# Reading a minibinder's interface with an NTF2 family protein

Our target is a nuclear transport factor 2 (NTF2) family protein from Streptomycetaceae, and our starting design is a 93-residue minibinder.

Target sequence: MADTGLDAVDCLDITDACNRMALYIDHHRWDDLGALFTDVIDRDYTGIFGGEPETITREAFIARAAGRMPNFAATQHLVSGHIAAGSGDEATCTAQVQASHYLPTTTGGSMWTCGGQYDLRLVRTRGTWLISSVTATQCWATGNFEVMRIAMGMN

Starting design: SRHLSPEEKKQHEEEEEQIKQYSKEILSLAPEEKKPDLKFILGFLMPVLDQSPANPENAREQAQSIRRYVERRLPDLSPEIKERFDKIFEILS

The predicted pose of the binder on its target:
Amino acid sequence: MADTGLDAVDCLDITDACNRMALYIDHHRWDDLGALFTDVIDRDYTGIFGGEPETITREAFIARAAGRMPNFAATQHLVSGHIAAGSGDEATCTAQVQASHYLPTTTGGSMWTCGGQYDLRLVRTRGTWLISSVTATQCWATGNFEVMRIAMGMN
Amino acid sequence: SRHLSPEEKKQHEEEEEQIKQYSKEILSLAPEEKKPDLKFILGFLMPVLDQSPANPENAREQAQSIRRYVERRLPDLSPEIKERFDKIFEILS
């Protein structure tokens, strides 16, 4: 049986970083969002959007979010059930996610919602936990695909 | 365990390869100006297939939603492209 290897303050800080990532995306707080990440990020959103996993700069990751998220009238990423683990200056965080996307349309409904999880890797640098890897896995989705196509496919 | 027998896993891999091939053909046939929209739509289809062994009803519902979008909002696609979408949606049904 392995210990988590993290003290309580570390677990709170890691959980906070995950929560802030979701909040800053929904509120378009791009500078704050960027501050949560290492300079280079491993990103795997293939479980939601297809394609391939990638290694990209923080700036490219933020630019992609900033080009897509404002196209919705609103989004809400609810995260919970955080499980943090790690040792030394390396950690992971898994969280359940339910993300709702709202865009009024003329047909089919105004919502698209997906449920799944985040799997994060984090590194501690100078006392601060930074996210170095994000994997997003979709378990289900419901609602009107047109919401996603209009808002996400325009860019 | 994965919940897939060896035969089911092989079938799933074949379906994955078929959808990848039809997607490639759709993009090859598409006018350049339509390729970004089509690439985005096609990108959503692989996650639908990947979740289908574990959550087949939800995967089917997602496929139907994408199908309705294609039929309503892209009515001017060539017959050759529509045929390939029909093949993909048969696999995902």

Every structure and every change in binding here is computed, not measured.

The binder meets the target with its second and third helices. From helix 2, F40, I41 and F44 gather around the target's F145, while D37 forms a salt bridge with the target's R149. From helix 3, N58 and S65 hydrogen-bond to the target's backbone, Y69 lies against its F145, E146 and R149, and R72 and R73 pair with its E146.

Each mutant is built on the incumbent, the best design so far, and compared with it. Mutations are always in the binder.

## 1. Position 69

Does Y to R at position 69 leave the target bound more firmly?

Result: No, less firmly, by prediction. Y69 rests against the target's F145, E146 and R149 and hydrogen-bonds to R149. The mutant cannot be placed reliably, but a positive charge beside R149 is a plausible liability.

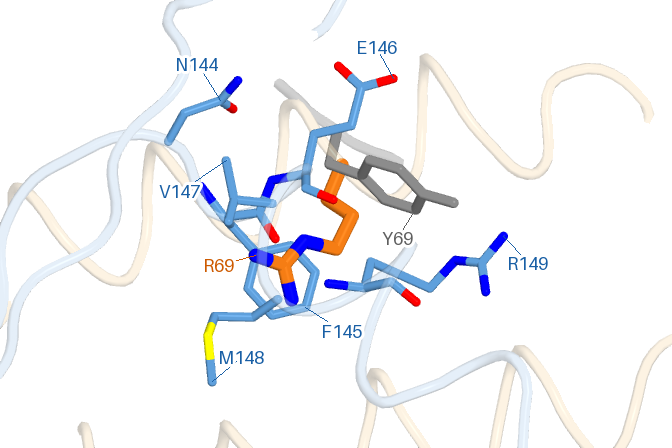
Y to R at position 69, laid onto the earlier pose near target F145, E146 and R149, with the old side chain gray, the new one orange and target residues blue. Only one of the repeated predictions is pictured each time, with dashes for its possible hydrogen bonds; the description keeps to bonds found in a majority of the models.

## 2. Positions 37 and 44

Is the mutant with D to S at position 37 and F to Y at position 44 predicted to be the better binder?

Result: No, predicted worse. Serine cannot keep the salt bridge to the target's R149, and tyrosine brings a hydroxyl toward its nonpolar F49, W112, F145 and M148. The pose is uncertain, and either mutation could be responsible.

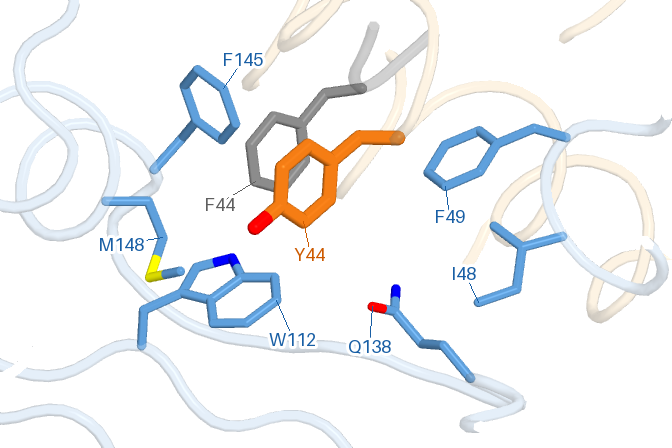
F to Y at position 44, with target F49, W112, F145 and M148.

## 3. Position 40

How does F to H at position 40 change affinity?

Result: It probably lowers it. F40 lies along the target's F145, M148, R149, M152 and G153. No dependable pose emerges, though a smaller, more polar ring presumably suits this largely greasy surface less well.

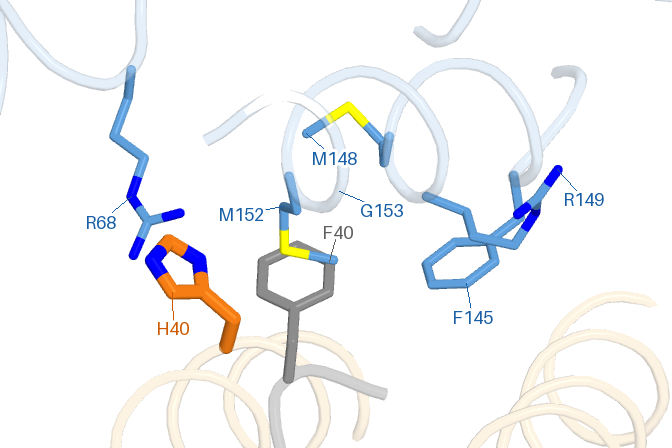
F to H at position 40, with target F145, M148, R149 and M152.

## 4. Position 44

What's the binding verdict on F to L at position 44?

Result: Unfavorable, with weaker binding predicted and no settled pose. Leucine is still hydrophobic, so the target's aromatic F49, W112 and F145 may need the size and flat face of phenylalanine.

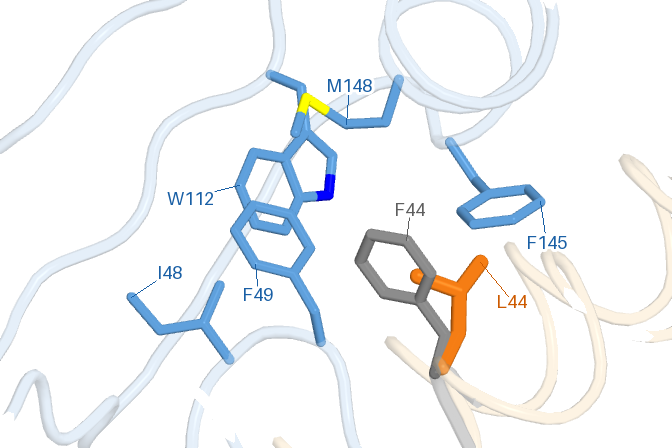
F to L at position 44, laid onto the earlier pose beside target F49, W112 and F145.

## 5. Position 69

Is binding increased, decreased or unchanged by Y to G at position 69?

Result: Greatly increased, in the prediction, and this mutant becomes the incumbent. Tyrosine's packing and hydrogen bond disappear, glycine only grazes the target's E146, and the binder's R73 now sits near the like-charged R149 of the target. These contacts do not explain the gain; perhaps a bulky side chain here crowds the interface.

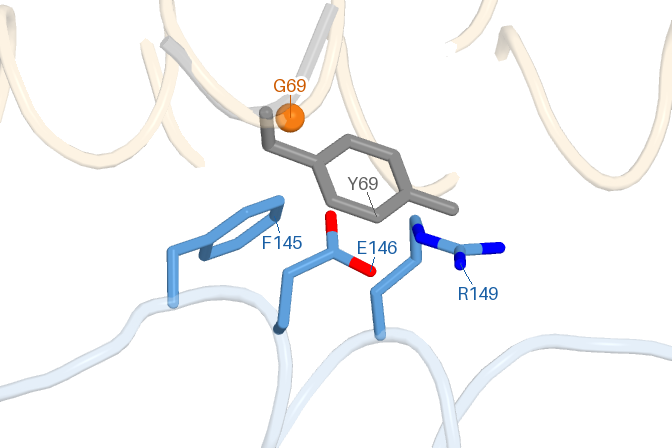
Y to G at position 69, with target F145, E146 and R149.

## 6. Position 40

Does F to Y at position 40 give a firmer hold on the target?

Result: No, a much looser one is predicted. In the incumbent, F40 touches the target's F49, M148, M152 and G153; tyrosine meets R68 and M152 in a shifted pose. The binder's P47 also loses target G50, and its S65 loses the hydrogen bond to target G143. As with histidine, a polar group seems unwelcome here.

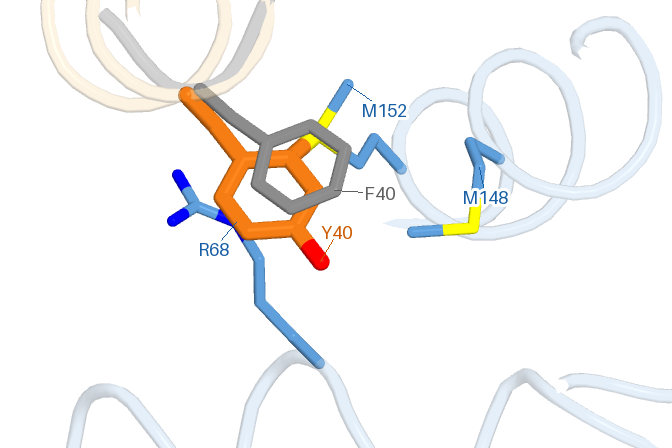
F to Y at position 40, with the old binder laid onto the new pose beside target R68, M148 and M152.

## 7. Positions 61 and 72

Do E to I at position 61 and R to M at position 72 make a better binder?

Result: No, predicted far worse, with no trustworthy pose. E61 only brushes the target's T142, whereas R72 hydrogen-bonds to its T107 and pairs with its E146. Methionine can replace neither interaction, a likely cost, although the two mutations cannot be separated.

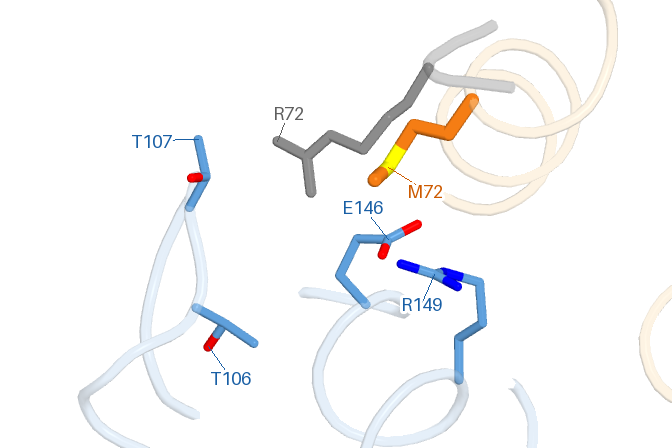
R to M at position 72, with target T107 and E146.

## 8. Positions 36 and 69

What do P to G at position 36 and G to D at position 69 do to affinity?

Result: They probably raise it, and both are carried forward. Position 36 gives up a faint touch on the target's M154. D69 regains contact with the target's F145, E146 and R149, forming a salt bridge with R149 despite the nearby negative charge of E146. The binder's E61 also gains a hydrogen bond to target T142. A short acid plausibly fits where tyrosine and arginine fare poorly, but the credit belongs to the pair.

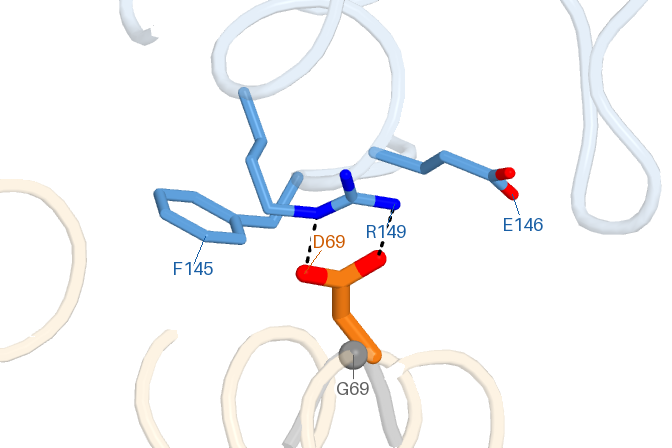
G to D at position 69, with target F145, E146 and R149.

## 9. Positions 44 and 65

What's the verdict on F to M at position 44 with S to A at position 65?

Result: Very unfavorable, with much weaker binding expected. Methionine removes the ring lying against the target's F49, W112 and F145, and alanine removes the hydroxyl that reaches the backbone of its G143 and F145. The pose is unresolved, and both losses could matter.

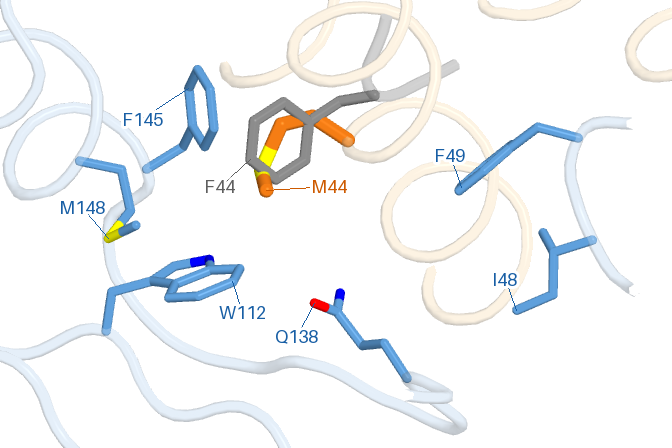
F to M at position 44, with target F49, W112 and F145.

## 10. Positions 44 and 58

How should we classify the effect on binding of F to V at position 44 with N to M at position 58?

Result: Sharply decreased, as modelled, with no reliable placement. Valine probably falls short of the target's aromatic cluster. N58 rests on the target's W140 and hydrogen-bonds to the backbone of A141, a bond that methionine's side chain cannot supply. Neither mutation can be blamed alone.

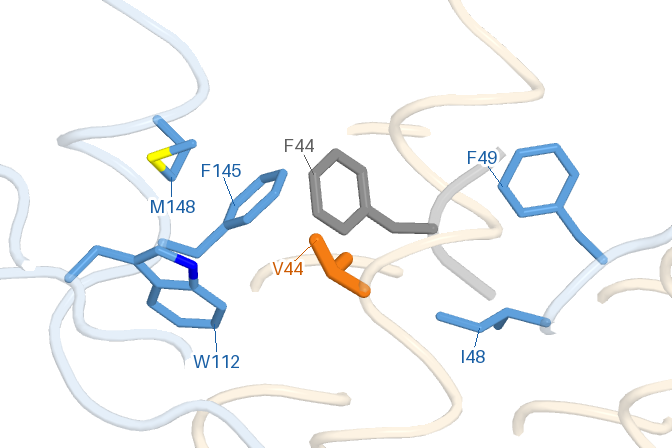
F to V at position 44, with target F49, W112 and F145.

## 11. Positions 51 and 66

Is the target held more firmly after Q to L at position 51 and I to V at position 66?

Result: Yes, more firmly by prediction, giving a new incumbent. Q51 touches the target's Q138 and C139, while leucine keeps only C139. Valine, like isoleucine, meets the target's F145. Leucine may suit the fairly nonpolar cysteine, but the contacts offer no clear explanation or way to divide the credit.

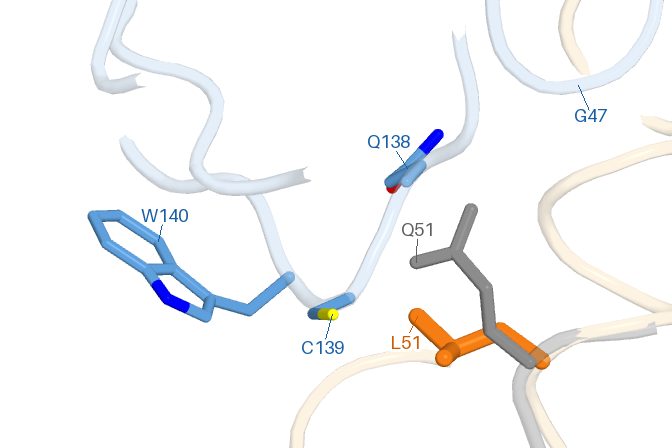
Q to L at position 51, with target Q138 and C139.

## 12. Position 46

Is the mutant with M to E at position 46 predicted to bind better?

Result: No, predicted far worse, and its pose is uncertain. M46 has no consistent contact with the target, so lost contacts cannot explain this. A charge here might disturb the binder's own packing or its approach to the target.

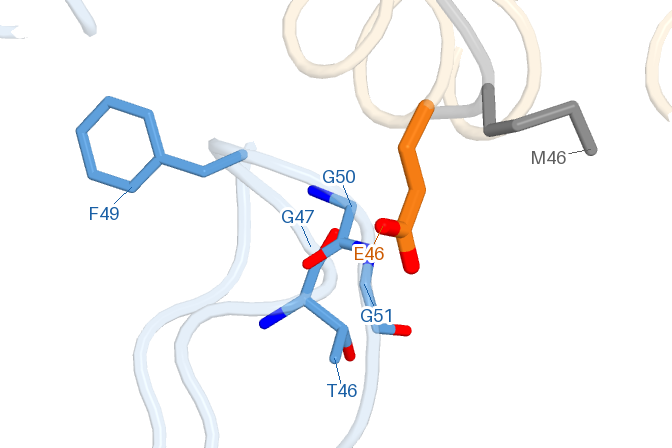
M to E at position 46, laid onto the earlier pose near target T46, G47, F49 and G50.

## 13. Position 44

How does affinity respond to F to Y at position 44 on its own?

Result: It probably falls. Tyrosine touches the target's W112 and F145, just as phenylalanine does in the incumbent. With the partners unchanged, the cost may lie in placing a hydroxyl in nonpolar surroundings.

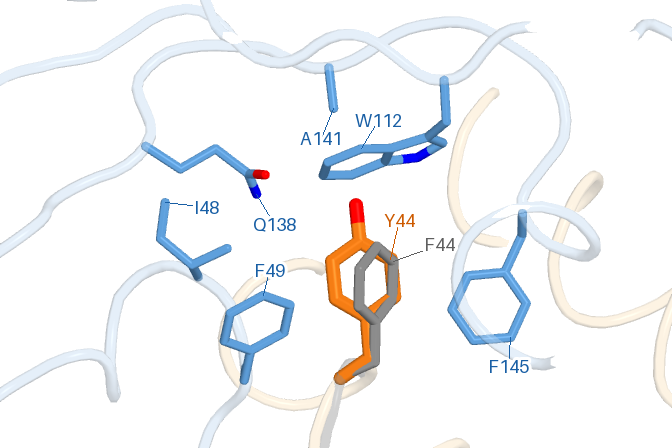
F to Y at position 44, with target W112 and F145.

## 14. Position 44

What's the binding verdict on F to A at position 44?

Result: Strongly unfavorable, with far weaker binding predicted. No convincing pose is found, but a methyl group would presumably leave a gap where the ring meets the target's W112 and F145.

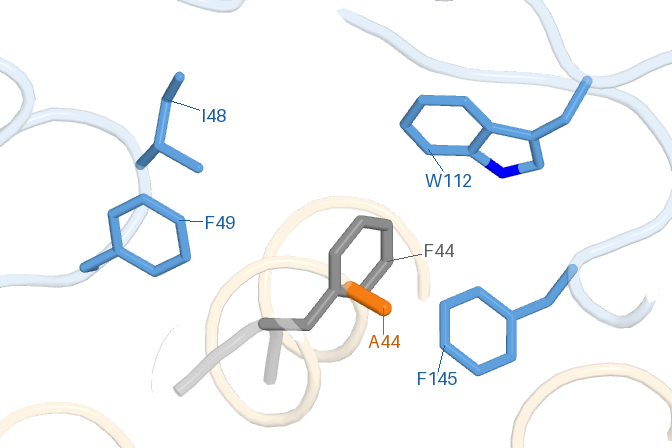
F to A at position 44, with target W112 and F145.

## 15. Position 73

Does R to N at position 73 increase binding, decrease it or leave it unchanged?

Result: It increases predicted binding, and the mutant takes over as incumbent. R73 forms a salt bridge with the target's E146 but also presses against its positively charged R149. Neutral asparagine hydrogen-bonds to E146 instead, so relief of repulsion seems to outweigh the lost salt bridge.

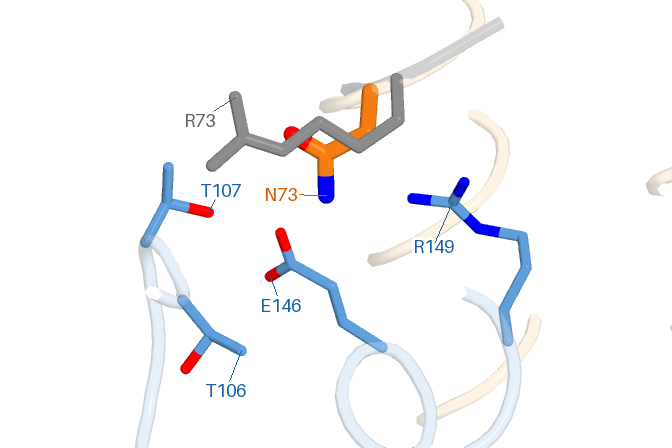
R to N at position 73, with target E146 and R149.

## 16. Positions 58 and 61

Do N to Y at position 58 and E to F at position 61 tighten the hold on the target?

Result: No, they are predicted to loosen it greatly, leaving no credible pose. N58 hydrogen-bonds to the backbone of the target's A141, and E61 to its T142. Bulky rings probably disrupt these bonds, though their separate effects are unknown.

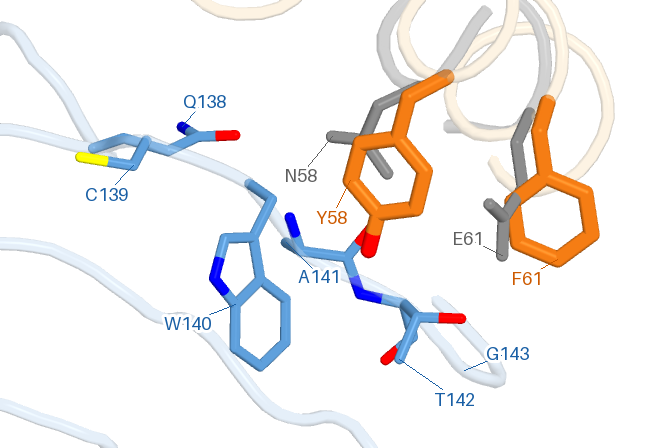
N to Y at position 58 and E to F at position 61, laid onto the earlier pose beside target W140, A141 and T142.

## What this target wants

The best design overall is mutant 15, which has a confidently modelled interface and is predicted to bind far better than the start. It carries P to G at position 36, Q to L at position 51, I to V at position 66, Y to D at position 69 (by way of glycine) and R to N at position 73.

Final design: SRHLSPEEKKQHEEEEEQIKQYSKEILSLAPEEKKGDLKFILGFLMPVLDLSPANPENAREQAQSVRRDVERNLPDLSPEIKERFDKIFEILS

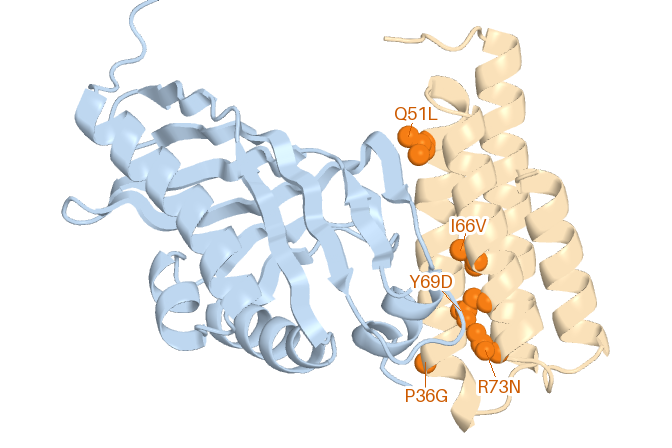
The whole final complex, target pale blue and binder pale orange, with side chains that differ from the start as orange spheres.

The predictions favor a hydrophobic center, with phenylalanine at binder positions 40 and 44 against the target's F145 and its neighbors F49, W112, M148 and M152. Every replacement tried at either position fares worse, even tyrosine. The binder's I41, P47, L51 and V66 extend this nonpolar contact.

Around that center, they favor keeping the binder's polar N58, E61 and S65, which hydrogen-bond along the target's A141 to F145, as well as D37 facing R149 and R72, which can reach E146. That evidence is softer, since each is changed only in a double mutant.

Beside the target's E146 and R149, they favor a small residue at binder position 69, glycine or aspartate, and a neutral hydrogen-bonding one at 73. They argue against bulk at 69, positive charge close to the target's R149, glutamate at binder position 46, and any smaller or more polar substitute for the central phenylalanines.